# A nanobody against the helical face of an archaeal DUF504 protein

A methionine lay at the heart of the site, its flexible, hydrophobic side chain projecting from a helix with an arginine to one side and a pair of glutamates to the other. It belonged to the target, a DUF504 domain-containing protein from Archaea, and the binder was a nanobody of 120 residues. All structures and binding effects described here were inferred by computation, and none was observed experimentally.

Target sequence: MARLSKAKRVKRRWVGVRLKREPDREYLESEIQYLIPDSDLRLYDLQKDGQYSIAIIRVPLPDLPRFRMVSEECEWIEPLTTSGKIRLVRERLSIPKPPRRR

Starting nanobody: DVQLVESGGGLVQAGGSLRLSCAASGFTVSSVLTYWGRQAPGKGREWVSGIRRNSDKTAYASSVKGRFTISRDNAKNTLYLQMNNLKPEDTALYYCAKVTITGGIAIYYWGQGTQVTVSS

Modelled complex:
């Protein structure tokens, strides 16, 4: 297992997305992995916004161009904004406070 | 039913160029998202480039941006990858893929690949 720790070298981006469905968190976490099965995508924020939801997904920087292409082909998820700082994405999407996660 | 056949690989010196082709059957290349990927010996698969249906938008991995160009010829139902200024680290099996999104799941159909070897 000589190279298992390379993940700390990979820069990440935080992508705010609109979801045209109202999934629960566990279901959504499963679904985003299938968009890019070989990437380390991670769901952070999820909140309802009228008839759809707003979420924040952490995407490894090398996978960001592919993530945008796949999500733009995907009718249930729409990228809205991207930043290297999750706080800026929360501000742009008017998310009032981060959820606590265990 | 769905088939993707890559060609155009070979041995090339560093700094040289190659054009890869991916002949598709069983679907129309302009109607789906299509990719080029590569796998170097002993390494995992690396996404290289993609082109959206209806061809207006392309994307590239940072390692190839500015050197590689994805395109397609709808009349020939064929996807292309123009590779310029090749480097030894570009040595890999190059394959194309059709990507469909069904029920929130990306489904990948892969070709068998064509070998590109870049000598220094």
């Amino acid at each position: 297992m000589a190279r298992l720790s390379k993940a700390k070298r990979v820069k990440r981006r935080w992508v705010g997305v609109r979801l045209k469905r109202e999934p629960d968190r566990e279901y959504l976490e499963s679904e985003i992995q299938y968009l890019i099965p070989d990437s380390d995508l991670r769901l952070y924020d999820l909140q309802k916004d009228g008839q759809y939801s707003i979420a924040i997904i952490r995407v490894p920087l090398p996978d960001l161009p592919r993530f945008r292409m796949v999500s733009e082909e995907c009718e249930w998820i729409e990228p809205l904004t991207t930043s290297g700082k999750i706080r800026l994405v929360r501000e742009r999407l008017s998310i009032p406070k981060p959820p606590r996660r265990r | 039913d769905v088939q993707l056949v890559e060609s155009g690989g070979g041995l090339v010196q560093a700094g040289g160029s190659l054009r890869l082709s991916c002949a598709a059957s069983g679907f129309t290349v302009s109607s789906v998202l299509t990719y080029w990927g590569r796998q170097a010996p002993g390494k995992g698969r690396e996404w290289v480039s993609g082109i959206r249906r209806n061809s207006d938008k392309t994307a590239y991995a940072s390692s190839v941006k500015g050197r590689f160009t994805i395109s397609r010829d709808n009349a020939k139902n064929t996807l292309y990858l123009q590779m310029n200024n090749l480097k030894p680290e570009d040595t890999a099996l190059y394959y194309c893929a059709k990507v469909t999104i069904t029920g929130g799941i990306a489904i990948y159909y892969w070709g068998q690949g064509t070998q590109v070897t870049v000598s220094s």

Numbering runs sequentially along each chain, without an antibody scheme. At the start, the nanobody's Leu33, Arg52 and Ala59 surrounded that methionine, target Met69. Its Arg52 and Arg53 engaged the acidic patch of target Glu72 and Glu73, while its Tyr35 and Trp47 lay against target Arg66. CDR3 reached across to target Tyr34, Leu35 and Pro37. Each mutant was made from, and compared with, the working design, meaning the best one up to that point.

## CDR3 beside target Leu35

Applied to the starting nanobody, A106W was predicted to be detrimental to binding. Binder Ala106 had rested against target Leu35, whereas the tryptophan mutant could not be placed with confidence. An indole may have needed more room than the site offered, and alanine stayed.

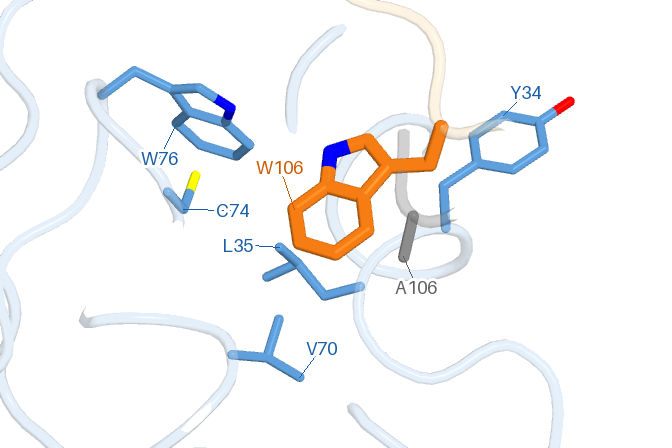
A106W, with the old side chain in gray, the new one in orange, and target Tyr34, Leu35, Val70, Cys74 and Trp76 in blue. In every panel, a dashed line is a polar contact in that particular model; some don't hold up in repeat predictions, and the text doesn't count them.

The model indicated that Y108F weakened the interface. Binder Tyr108 had hydrogen-bonded to the backbone of target Leu35 and leaned on target Pro37. No reliable pose emerged for the mutant, but removing the hydroxyl plausibly left a wholly nonpolar ring where a polar group was preferred. Tyrosine was retained.

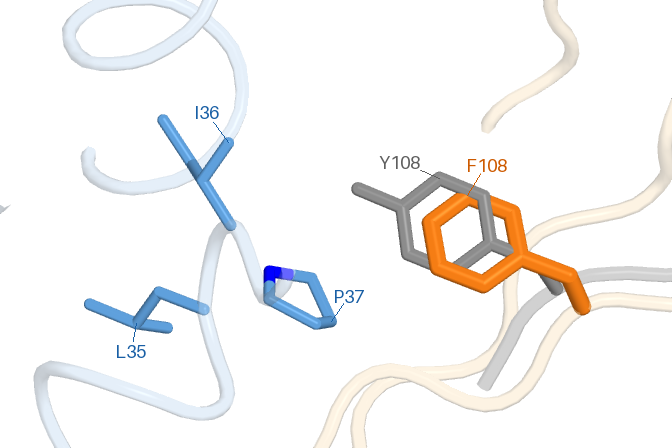
Y108F beside target Leu35, Ile36 and Pro37.

## CDR2 over target Pro65 and Met69

Binding was computed for G50W, which hurt it. Binder Gly50 had only grazed target Met69, and the mutant's position on the target was uncertain. Whatever space lay over the glycine was probably too small for tryptophan, and the mutation was dropped.

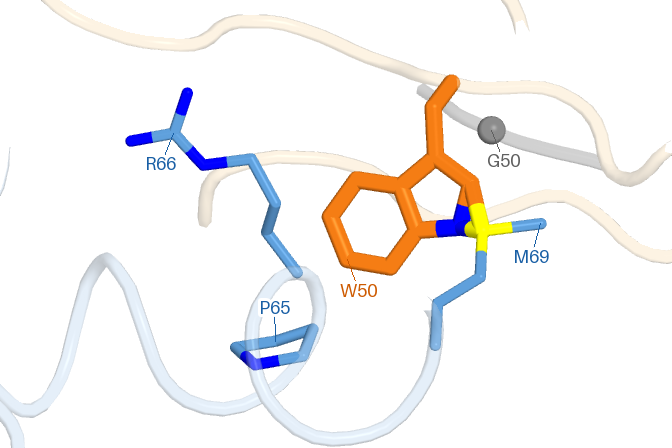
G50W with target Pro65, Arg66 and Met69.

In this nanobody, A59V was predicted to be unfavorable for binding. The methyl of binder Ala59 had fitted against target Pro65 and Met69. Valine gave no trustworthy arrangement to inspect, so crowding by the larger side chain was only an inference. The starting sequence remained the working design.

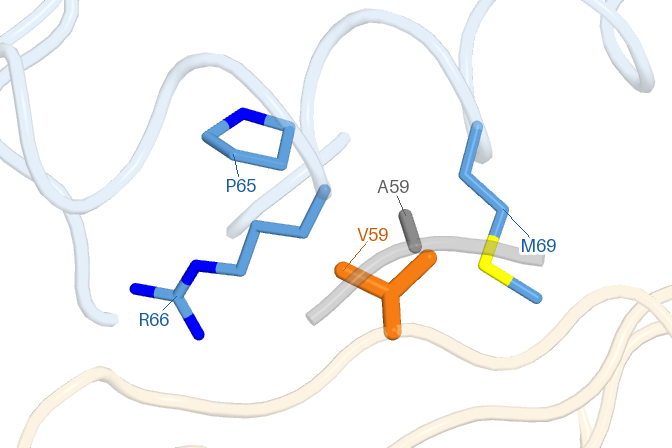
A59V with target Pro65, Arg66 and Met69.

## CDR3 near target Glu31, Tyr34 and Trp76

According to the model, G104L strengthened the interface. Binder Gly104 had merely skimmed target Arg21, Glu31, Leu35 and Trp76. Leucine settled against target Glu31, Trp76 and Ile77, and its backbone hydrogen-bonded to that of target Leu35. It seemed to fill a partly hydrophobic space that glycine had left empty, and it entered the working design.

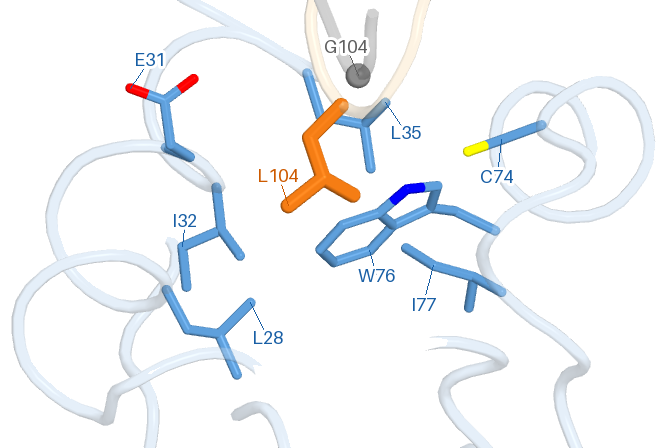
G104L among target residues including Glu31, Leu35, Trp76 and Ile77.

Binding was next modelled for I105R, which helped. Binder Ile105 had lain against target Tyr34, and arginine preserved that contact while adding a salt bridge to target Glu31. Its long side chain could apparently cover the ring and still deliver a charge to the carboxylate. Arg105 was carried forward with Leu104.

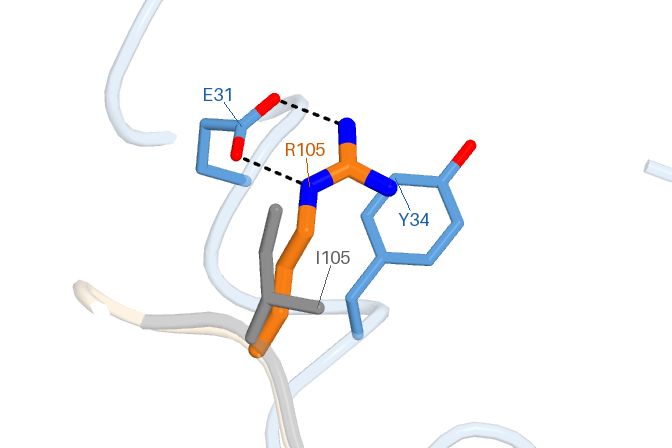
I105R with target Glu31 and Tyr34.

Applied to this working design, the reversion L104G was predicted to be strongly detrimental. Glycine made a backbone hydrogen bond to target Trp76, but gave up the leucine's packing against target Glu31, Trp76 and Ile77 and its backbone bond to target Leu35. The neighboring arginine evidently could not compensate, so Leu104 stayed.

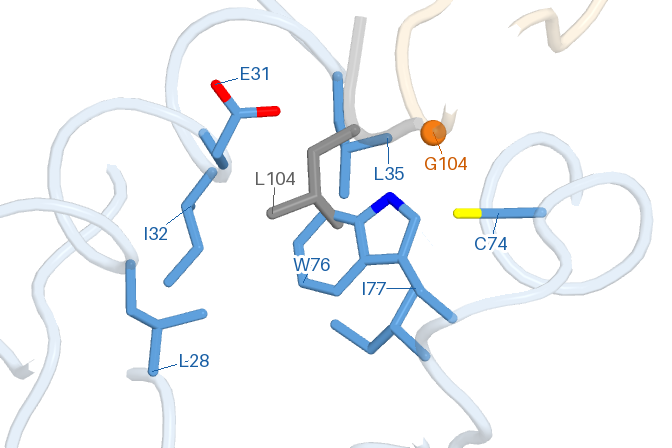
L104G among target residues including Glu31, Leu35, Trp76 and Ile77.

The model said that A106W, now in the altered loop, greatly weakened the interface. Binder Ala106 had by then formed a main-chain hydrogen bond with target Tyr34, and the tryptophan mutant again lacked a dependable pose. With the backbones so close, there was probably little room for bulk. Alanine was kept.

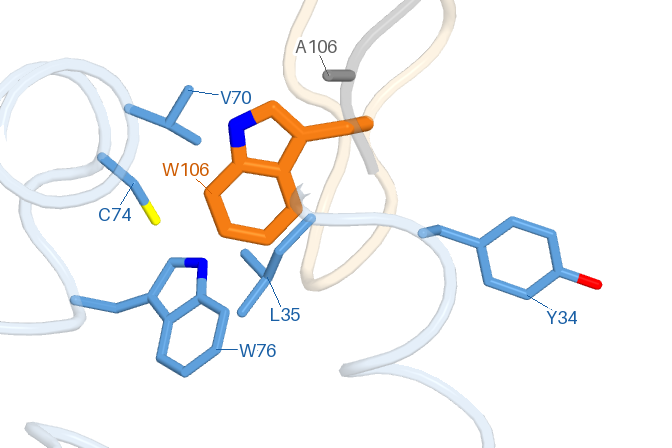
A106W with target Tyr34, Leu35, Val70, Cys74 and Trp76.

## CDR1 and CDR2 around target Met69

Predicted binding was evaluated for I51L, which neither helped nor hurt. Both isomers made only glancing contact with target Met69, suggesting that this binder position contributed little directly. The working design kept isoleucine.

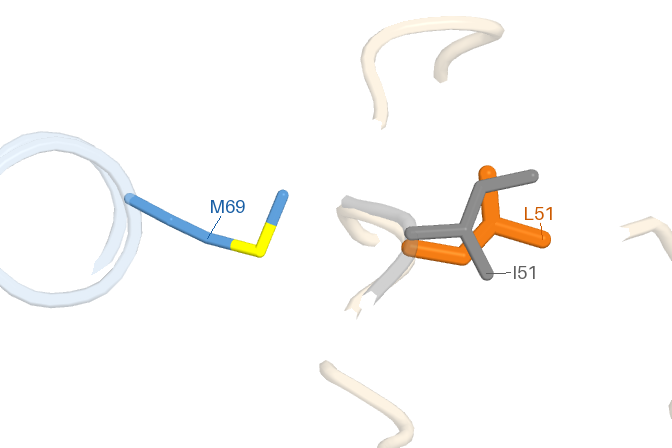
I51L near target Met69.

In the same background, A59M was predicted to impair binding. Methionine touched target Pro65 and Met69 just as alanine had, so the contacts did not explain the loss. Taken with the valine mutant, it suggested a preference for a small side chain, and binder Ala59 remained.

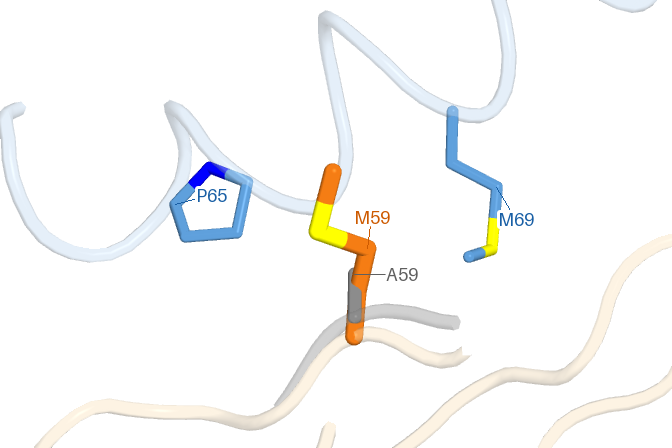
A59M with target Pro65 and Met69.

In the model, L33F weakened the interface severely. Binder Leu33 had contacted target Met69 and Glu73, and phenylalanine reached target Val70 as well. Elsewhere, binder Tyr108 regained its hydrogen bond to the backbone of target Leu35, but binder Leu104 lost its own. Binder Tyr35 also left target Arg66, and binder Ala59 left target Pro65. The ring may have shifted the whole nanobody on its seat, and it was not adopted.

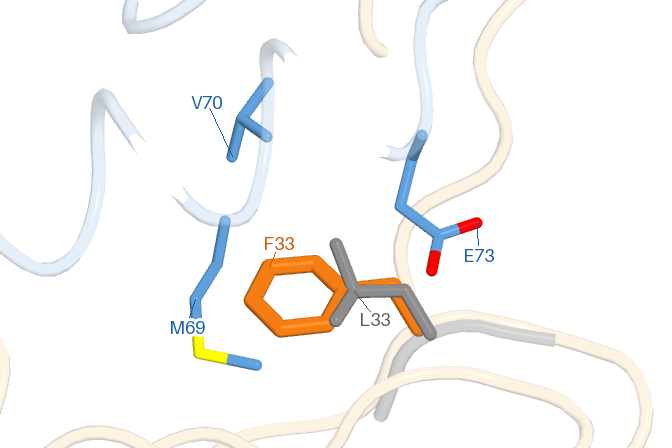
L33F with target Met69, Val70 and Glu73.

## CDR3 and the charged residues of the site

Binding was computed for Y108E, which improved it. Binder Tyr108, which in the working design only rested on target Pro37, gave way to a glutamate that formed a salt bridge with target Arg66. The gain came despite loss of the backbone bond between binder Leu104 and target Leu35. A smaller, flexible polar side chain may have suited this spot better than a ring, though the new contact did not prove that charge was responsible. Glu108 joined the working design.

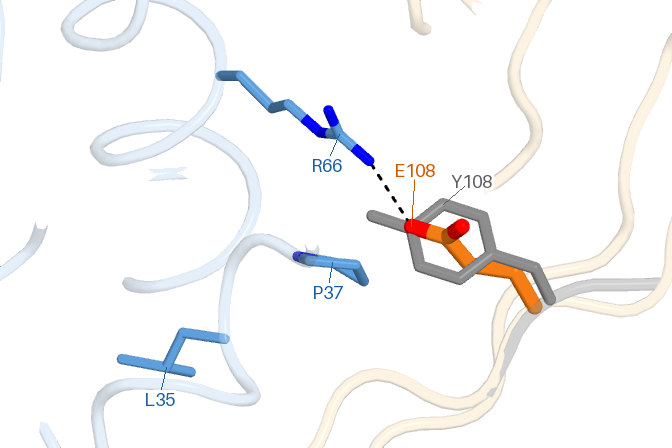
Y108E with target Leu35, Pro37 and Arg66.

Applied to that design, I101K was predicted to be detrimental. Lysine lay against target Glu73 and Cys74 as isoleucine had, without gaining a salt bridge, and binder Ala106 lost its packing against target Leu35. Bringing an unpaired charge into the interface may have disturbed the loop. Isoleucine stayed.

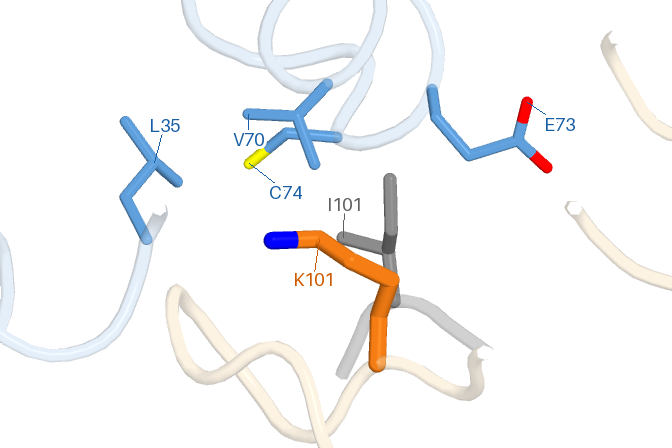
I101K with target Leu35, Val70, Glu73 and Cys74.

The model indicated that R105G sharply weakened the interface. The salt bridge to target Glu31 and the packing against target Tyr34 disappeared, leaving glycine in faint contact with target Tyr34 and Leu35. Binder Leu104 also came away from target Glu31 and Trp76, so the arginine probably helped hold its neighbor in place. It was retained.

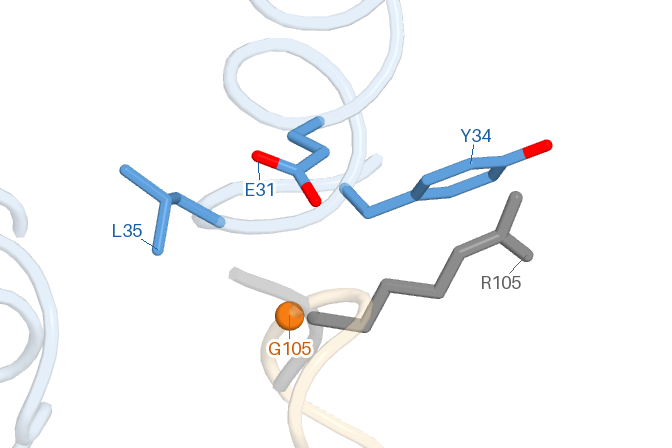
R105G with target Glu31, Tyr34 and Leu35.

## The target helix from Met69 to Glu73

Binding was modelled for R52K, which made little difference. Binder Arg52 had formed salt bridges with target Glu72 and Glu73 and a hydrogen bond to the Glu72 backbone. Lysine kept only the Glu72 bridge among these, but still lay along target Met69 and Glu73. A long, positive side chain appeared sufficient, and the working design continued with arginine.

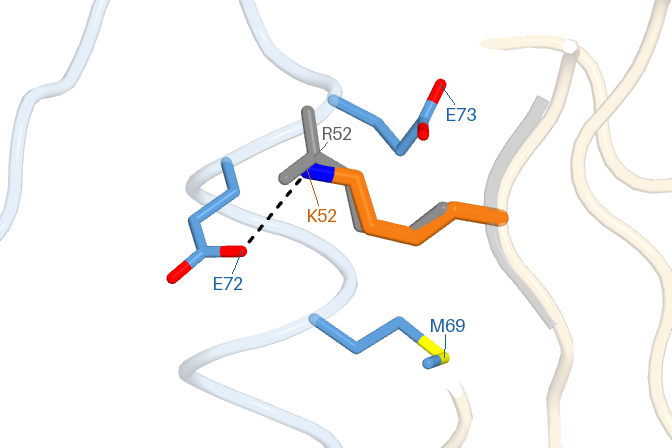
R52K with target Met69, Glu72 and Glu73.

In this binder, L33N was predicted to be highly damaging to binding. Leucine had covered target Met69, Val70 and Glu73, whereas asparagine scarcely reached Met69 and Glu73. Binder Arg52 also lost its packing against those two residues, and binder Ala59 parted from target Met69. A polar amide seemed unable to hold this hydrophobic cluster together, and leucine stayed.

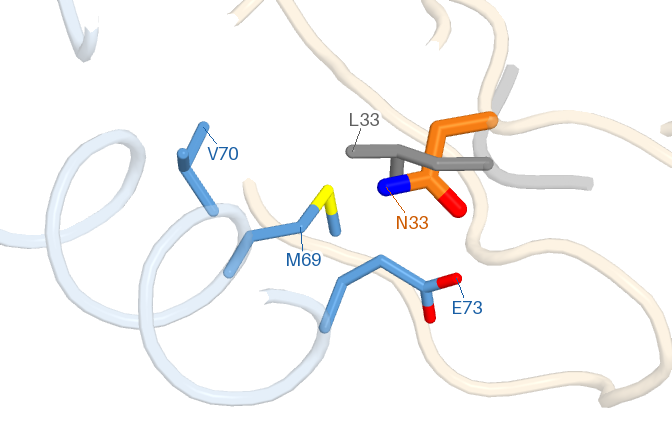
L33N with target Met69, Val70 and Glu73.

## Between target Pro37 and Arg66

According to the model, E108Q left the interface about as strong as before. The salt bridge to target Arg66 was gone, and glutamine only brushed target Pro37. The earlier gain at this binder position therefore probably owed more to replacing the ring with a flexible polar group than to the ion pair. Glutamate remained.

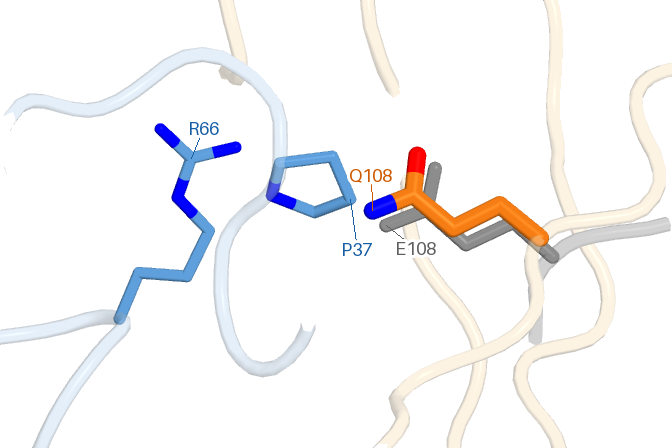
E108Q with target Pro37 and Arg66.

## The interface as a whole

The best design in the series carried G104L, I105R and Y108E, all in CDR3. It ranked far above the start in predicted binding, and its modelled interface was moderately confident.

Final nanobody: DVQLVESGGGLVQAGGSLRLSCAASGFTVSSVLTYWGRQAPGKGREWVSGIRRNSDKTAYASSVKGRFTISRDNAKNTLYLQMNNLKPEDTALYYCAKVTITGLRAIEYWGQGTQVTVSS

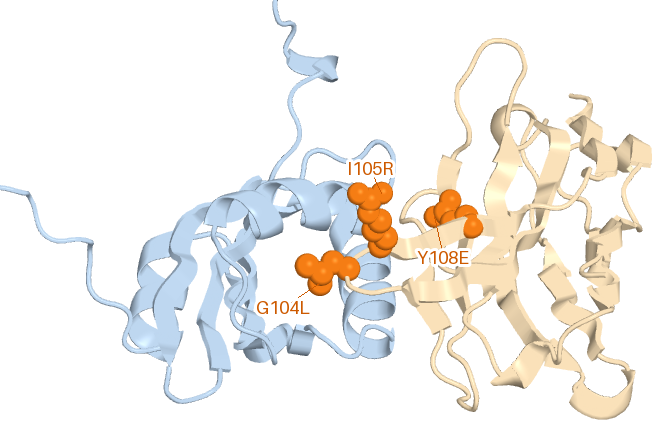
The final complex, with the target in pale blue, the binder in pale orange and the side chains that differ from the start as orange spheres.

Against the target helix bearing Met69, the predictions favored a medium-sized aliphatic residue at binder position 33, where leucine far outperformed both an aromatic ring and an amide. They also favored alanine at 59 and isoleucine over lysine at 101, and accepted either arginine or lysine at 52, facing the target's glutamates. Binder Trp47 and Arg53 made contacts along the same helix, but their importance was never tested.

Across the site, the predictions favored leucine at binder position 104 against target Trp76, and arginine at 105 spanning target Tyr34 and Glu31. Position 108 did best with a flexible polar side chain, charged or not. The changes to avoid were added bulk at binder positions 50, 59 and 106, phenylalanine at 108, and glycine at 104 or 105.